Scientist: The binder covers a strand and an adjoining tyrosine-rich loop, flanked by helices, on a methyltransferase domain protein from Thomasclavelia.

The target sequence is: MLFIEYTYNQFCPNAKILDIGCGDGTIWLNNQNKISNNISITLADISLKMLEECQNNTQHLPQIKTIEEADCYYLPYLDKSFDVVIANHVFMYFDDLPKALQEINRILKDDGIL

The starting antibody Fv is: VH: DVQLQESGPSLVKPSQTLSLTCSVTGDPITLSTWSWIRKFPGNRLEYMGFVNGIGDTYYNPSLKSRISITRDTSKNQYYLDLNSVTTEDTATYYCANLDRGYWGQGTLVTVSA VL: DIVLTQSPATLSVTPGNSVSLSCRASQSVDKILHWYQQKSHESPRLLIKYATTLESGIPSRFSGSGSGTDFTLSINSVETEDFGMYFCQQRYSKPDTFGGGTKLEIK

Here is the predicted structure of the unmutated complex.
Amino acid sequence: MLFIEYTYNQFCPNAKILDIGCGDGTIWLNNQNKISNNISITLADISLKMLEECQNNTQHLPQIKTIEEADCYYLPYLDKSFDVVIANHVFMYFDDLPKALQEINRILKDDGIL
Amino acid sequence: DVQLQESGPSLVKPSQTLSLTCSVTGDPITLSTWSWIRKFPGNRLEYMGFVNGIGDTYYNPSLKSRISITRDTSKNQYYLDLNSVTTEDTATYYCANLDRGYWGQGTLVTVSA
Amino acid sequence: DIVLTQSPATLSVTPGNSVSLSCRASQSVDKILHWYQQKSHESPRLLIKYATTLESGIPSRFSGSGSGTDFTLSINSVETEDFGMYFCQQRYSKPDTFGGGTKLEIK
Repeated sequence: MLFIEYTYNQFCPNAKILDIGCGDGTIWLNNQNKISNNISITLADISLKMLEECQNNTQHLPQIKTIEEADCYYLPYLDKSFDVVIANHVFMYFDDLPKALQEINRILKDDGIL
Repeated sequence: DVQLQESGPSLVKPSQTLSLTCSVTGDPITLSTWSWIRKFPGNRLEYMGFVNGIGDTYYNPSLKSRISITRDTSKNQYYLDLNSVTTEDTATYYCANLDRGYWGQGTLVTVSA
Repeated sequence: DIVLTQSPATLSVTPGNSVSLSCRASQSVDKILHWYQQKSHESPRLLIKYATTLESGIPSRFSGSGSGTDFTLSINSVETEDFGMYFCQQRYSKPDTFGGGTKLEIK
């Protein structure tokens, strides 16, 4: 919660945000009144069950542009494409944390925030 | 129950554009990343590229100036265009969701005068 | 590009015996290596992800091991349905690359 609130208040206009390991999307639903109008959010998780629930919880939010399956060891995103990557409570589940961090660093813009 | 089906011409003349369609049933294509892979005579496989859930694309640098991958979310289809083909582009072309291990049946495209 | 070298190119085996197929990478791919089976006139079938994780629906006689550069697919007590092509794939570094394959055939 506190990190999400801080992230909301620090965003540049038109920021592109990836939430990796988004789960059921409850963080975005519960904070919907704090989400800036001018940002684009991609929600990603490896679990299809979680993505189905995530879609149900967040599809009404205009800032949520995409909800998709993504593998943290092979992120399907271009280099330097996101301003912010959010990875709340997911690092303890990575068998190859260095590779996951390498992928996150790859897709962050040079001045991007993890 | 996701299924992928390639379609398009089986014969293309050199210098033309090879165009293929992948029809996806079972899941919306916006939920995943979708790839094209080809298998040459002699069983060598080459990864060609993908389109992700956002609609952004990645292309193998070996094909970068010739390849285009697009999609139509309303038809739940994605497409391969390969420009300026030669006989070396003769291969079986597969569409695939590599995260799930789902592949189409493959379609043989022969490039010949 | 990361080169994957599979050996042997062909492996002849009598059903009931066990076999091991090798995949060697030109540089480390950690555990981001996958194994496929492809029978004649069929699409590839994912067997193992991340070097060791057996996919749902794949018989337990299949197993994978290795990390870094040296990987092995093992088939314990080969059955007649197992004959066909096997190839490895790395997804550690773009572009993805595939091994040249090992043909498993009846002795």

Colleague: The structures and every change in binding are computed, not measured. Numbering runs sequentially along each chain, and each step mutates the best design so far, the template.

Scientist: How's binding affected by heavy-chain S32K?

Colleague: Positively, in the prediction, so this becomes the template. Serine hydrogen-bonds to target E69, whereas lysine lies against it and forms a salt bridge, plausibly suiting this acidic stretch.

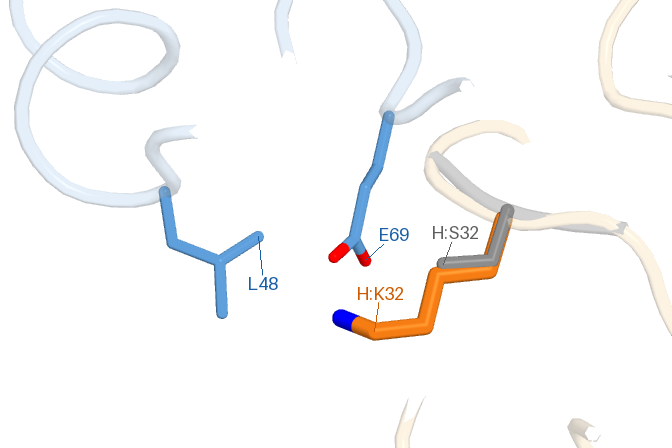
Heavy-chain S32K, with the old side chain gray, the new one orange, and target L48 and E69 blue. These views use one predicted model apiece and draw its polar contacts as dashes; the text goes by what most predictions agree on, which may be fewer bonds.

Scientist: Does heavy-chain F50I bind more tightly than the template?

Colleague: No, predicted binding is far weaker. Phenylalanine rests on target P76, and the variant cannot be placed reliably. Isoleucine branches near the backbone and may fit poorly here.

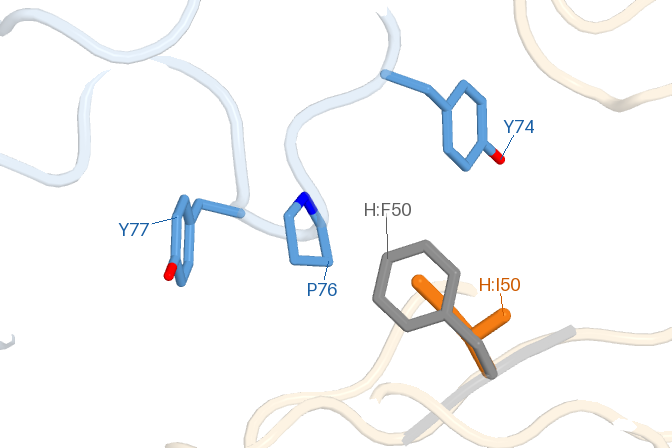
Heavy-chain F50I with target Y74, P76 and Y77.

Scientist: Does light-chain K94R retain, exceed or fall short of the template's binding?

Colleague: It's predicted to exceed it, and is kept. Both residues touch target Y74, hydrogen-bond to the L75 backbone and sit near positively charged R106. Heavy-chain D56 gains contact with target L78, but the local contacts don't explain the improvement.

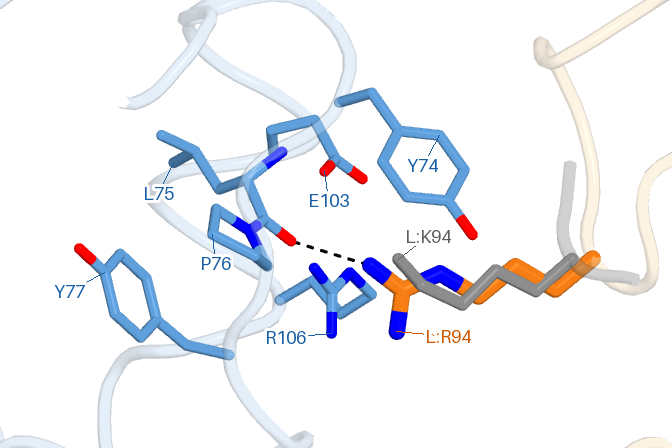
Light-chain K94R with target Y74, L75 and R106.

Scientist: Say we introduce light-chain Y92E. Gain, loss or no real change?

Colleague: No real change is predicted, so the template stays. A backbone hydrogen bond to target K99 gives way to a salt bridge with it, perhaps an even trade.

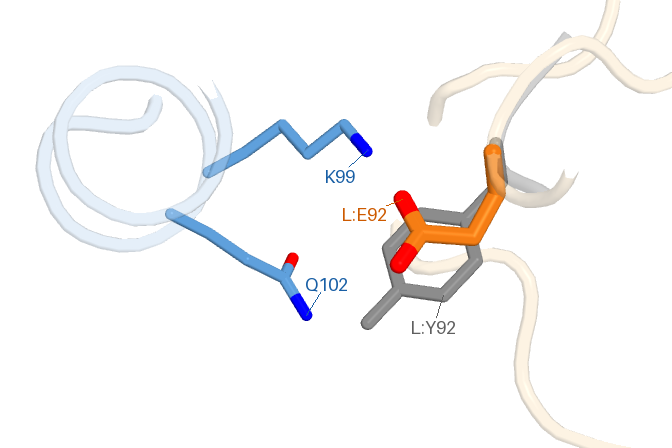
Light-chain Y92E with target K99 and Q102.

Scientist: How's binding affected by heavy-chain F50Y/G53A?

Colleague: Negatively, as modelled. Tyrosine adds hydrogen bonds to the target backbone at P76 and Y77, and alanine touches target E68. However, heavy-chain R100 loses target I46 and L48, and heavy-chain D56 loses target L78. Neither mutation can be blamed alone.

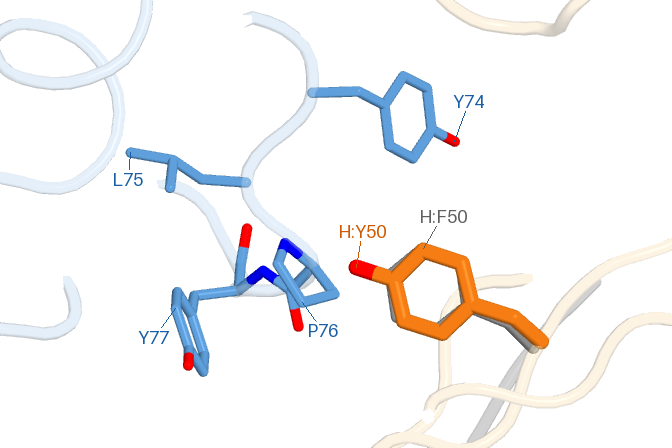
Heavy-chain F50Y with target Y74, P76 and Y77.

Scientist: Does heavy-chain F50L bind more tightly?

Colleague: No, computed binding is essentially unchanged, and phenylalanine stays. Leucine only grazes target Y74 and P76, where the ring sits snugly. That suggests the ring is dispensable and isoleucine's problem is shape.

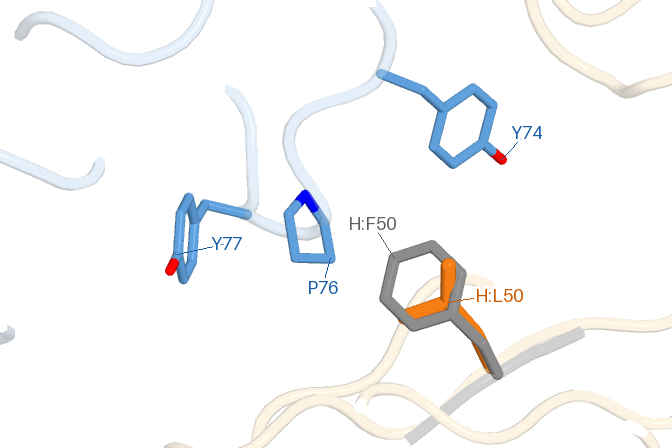
Heavy-chain F50L with target Y74, P76 and Y77.

Scientist: How does heavy-chain L31E with light-chain Y50H/R91K/Y92H compare with the template?

Colleague: It falls far short in the prediction, with no dependable binding arrangement. The original residues hydrogen-bond to target E69, D71, Y74 and K99, respectively. Glutamate near the acidic strand may be unfavorable, but the causes can't be separated.

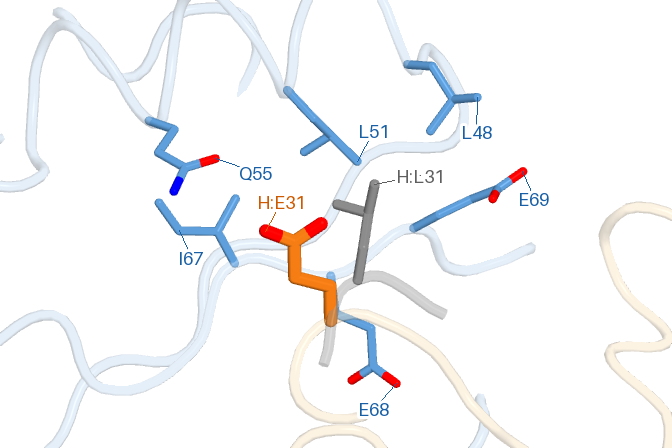
Heavy-chain L31E with target L51, E68 and E69.

Scientist: Suppose we combine heavy-chain T57L/D99K with light-chain R91V/R94I. Gain, loss or neither?

Colleague: A large predicted loss, and the binder's placement is uncertain. Removing both light-chain arginines sacrifices their hydrogen bonds to target Y74 and L75, which might outweigh relieving the repulsion between heavy-chain D99 and target D71.

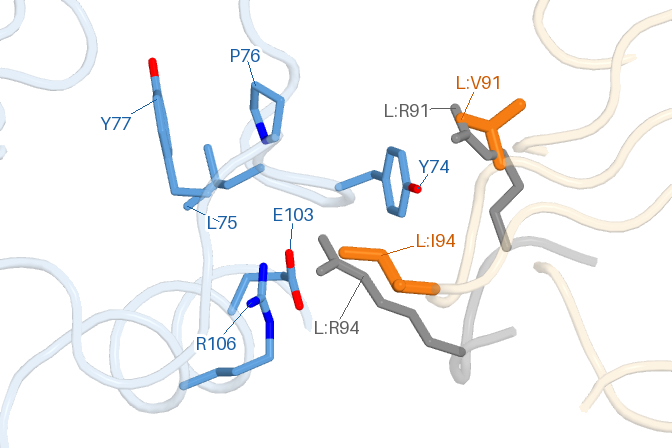
Light-chain R91V/R94I with target Y74, L75 and R106.

Scientist: What does heavy-chain L31R/N97T/D99Y with light-chain R91V do to binding?

Colleague: It improves predicted binding, and all four mutations enter the template. Heavy-chain R31 keeps leucine's contacts and adds hydrogen bonds to target Q55 and the I67 backbone. Heavy-chain Y99 removes a negative charge beside target D71, lies across E69, A70, D71 and Y74, and hydrogen-bonds to the backbone of the last two.

Light-chain V91 touches target Y74 without arginine's hydrogen bond, and heavy-chain position 97 makes no lasting contact either way. Heavy-chain K32 loses its salt bridge. The new arginine and tyrosine look like the contributors, though neither is isolated.

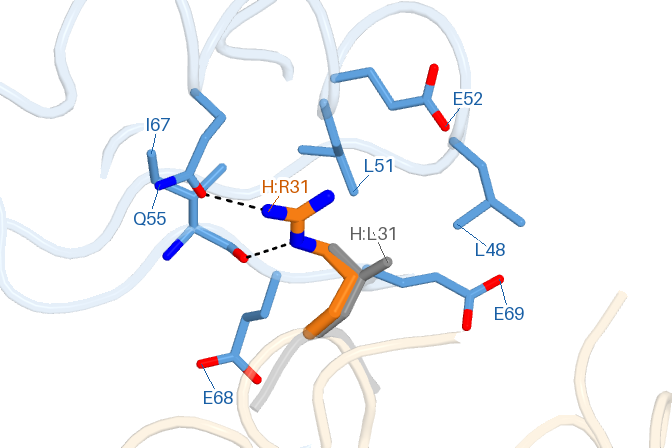
Heavy-chain L31R with target L51, Q55, I67 and E69.

Scientist: Does heavy-chain N52K/Y58D bind more tightly than this template?

Colleague: No, it's expected to bind far more weakly. Lysine keeps asparagine's hydrogen bond to target P76 and gains a salt bridge with E68, but leans on Y77 instead of P76. Aspartate settles against target L78. Meanwhile, heavy-chain R31 loses target L51, I67 and E68, so the new contacts may come at its expense.

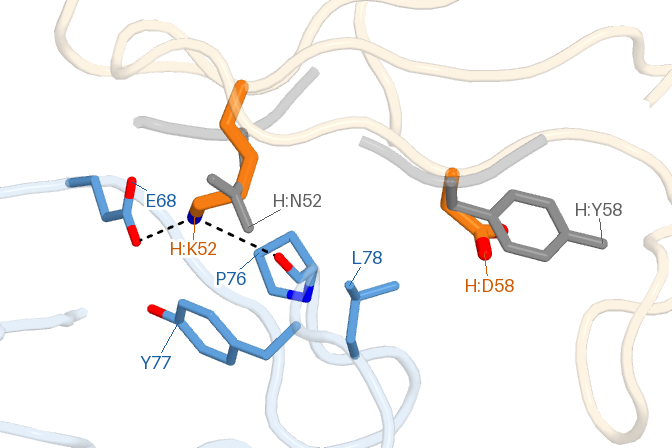
Heavy-chain N52K/Y58D with target E68, P76, Y77 and L78.

Scientist: Does heavy-chain Y99G with light-chain V91Y match, exceed or fall short of the template?

Colleague: It falls short in the model. Glycine gives up all the heavy-chain tyrosine's contacts, while the light-chain tyrosine touches target Y74 just as valine does, apparently too little to compensate.

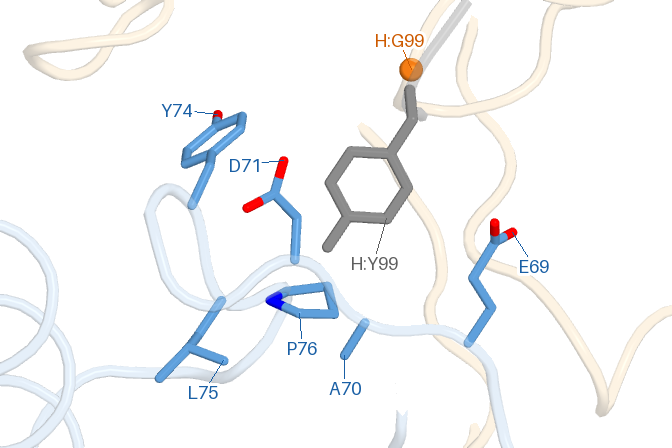
Heavy-chain Y99G with target E69, A70, D71 and Y74.

Scientist: Say we engineer in heavy-chain T57R. Any gain or loss?

Colleague: No real change is computed, so threonine stays. Either side chain merely brushes target L78.

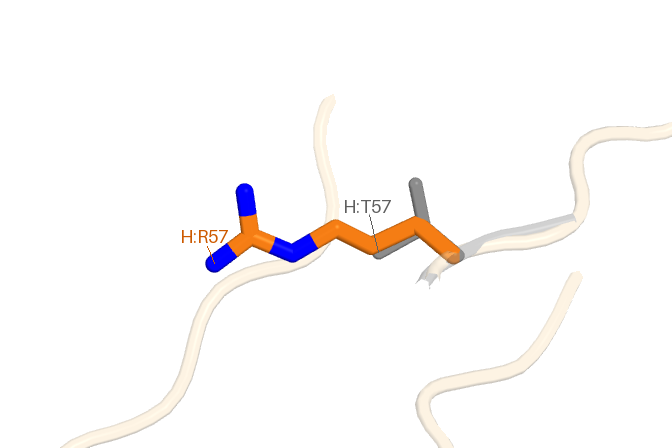
Heavy-chain T57R, with no target residue near enough to draw.

Scientist: How's binding affected by heavy-chain K32S with light-chain D96Y?

Colleague: Positively, by prediction, and both are kept. Serine restores its hydrogen bond to target E69, replacing a lysine that no longer forms a salt bridge. Heavy-chain R100 now pairs with that glutamate and touches target L48, so the smaller residue may make room for it. Light-chain Y96 skims target Y74 and L75, where aspartate has no stable contact. Either mutation could be responsible.

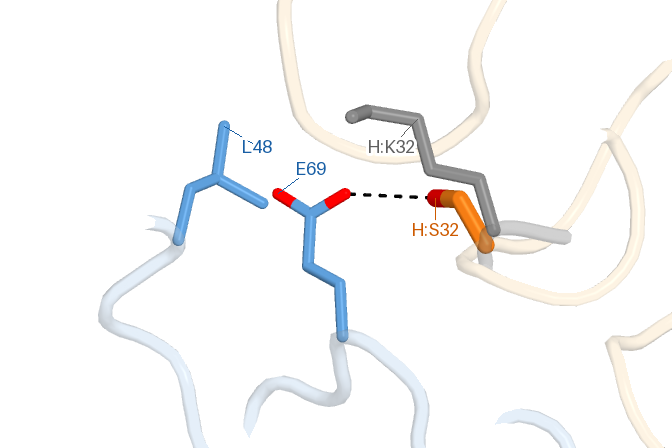
Heavy-chain K32S with target L48 and E69.

Scientist: Does heavy-chain T33L tighten binding?

Colleague: No, modelled binding is far weaker. Leucine keeps threonine's contact with target P76 and reaches E68, but heavy-chain N52, I54 and L98 lose packing against target P76, T66 and Y74, respectively. The extra bulk probably displaces its neighbors.

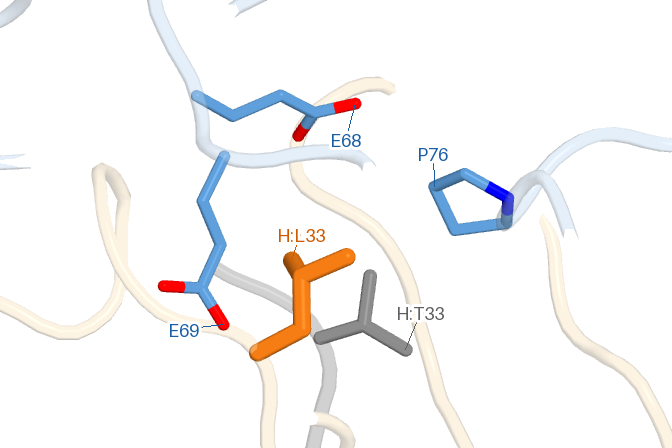
Heavy-chain T33L with target E68, E69 and P76.

Scientist: Does heavy-chain T30Y/R31H/Y99F/R100N retain, exceed or fall short of the template's binding?

Colleague: It's predicted to fall short. Heavy-chain position 30 stays peripheral. Histidine loses target L51 and I67, phenylalanine lacks the hydroxyl for bonding to the target backbone, and asparagine replaces the salt bridge to target E69 with a hydrogen bond. Any of these could matter.

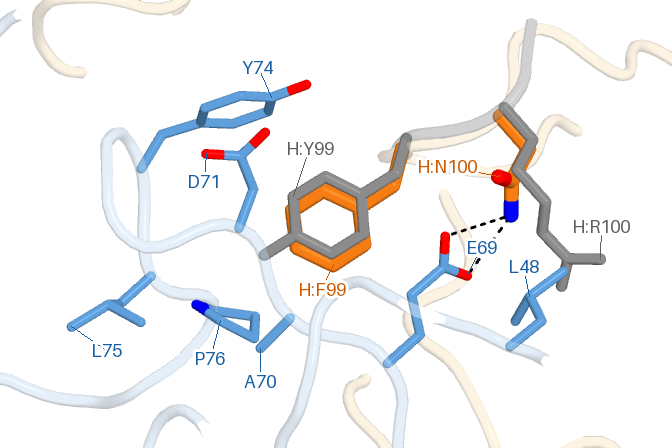
Heavy-chain Y99F/R100N with target L48, E69, D71 and Y74.

Scientist: Which design comes out best?

Colleague: The one carrying heavy-chain L31R/N97T/D99Y and light-chain R91V/K94R/D96Y, with heavy-chain S32 restored. Its predicted binding is far better than the starting design's.

Its sequence is: VH: DVQLQESGPSLVKPSQTLSLTCSVTGDPITRSTWSWIRKFPGNRLEYMGFVNGIGDTYYNPSLKSRISITRDTSKNQYYLDLNSVTTEDTATYYCATLYRGYWGQGTLVTVSA VL: DIVLTQSPATLSVTPGNSVSLSCRASQSVDKILHWYQQKSHESPRLLIKYATTLESGIPSRFSGSGSGTDFTLSINSVETEDFGMYFCQQVYSRPYTFGGGTKLEIK

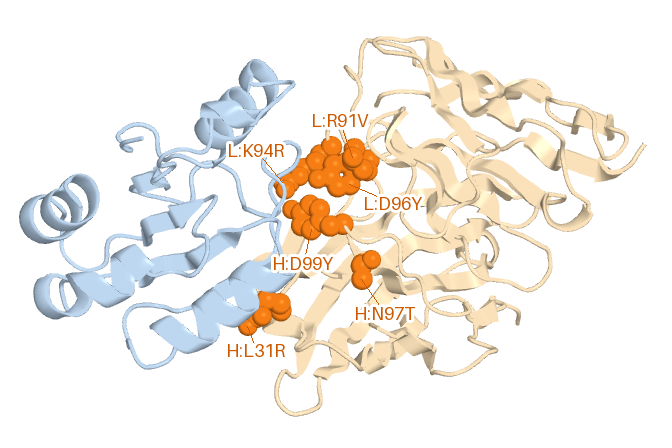
The final complex, with the target pale blue, the binder pale orange and side chains differing from the start as orange spheres.

Scientist: So what does this target want from a binder?

Colleague: Along the target's acidic strand and neighboring helix, the predictions favor hydrogen-bond donors and well-placed positive charge: heavy-chain R31 and R100, alongside a small S32. Around target D71 and Y74, they favor rings bearing hydroxyls, as in heavy-chain Y99 and light-chain Y50. Target P76 suits compact heavy-chain T33 and N52, with phenylalanine or leucine at heavy-chain 50. Light-chain 94 favors arginine, which bonds to the target loop's backbone.

The predictions argue against isoleucine at heavy-chain 50, leucine at heavy-chain 33, and combinations that strip out established hydrogen bonds. An added salt bridge is no guarantee of improvement, especially when neighboring contacts are lost.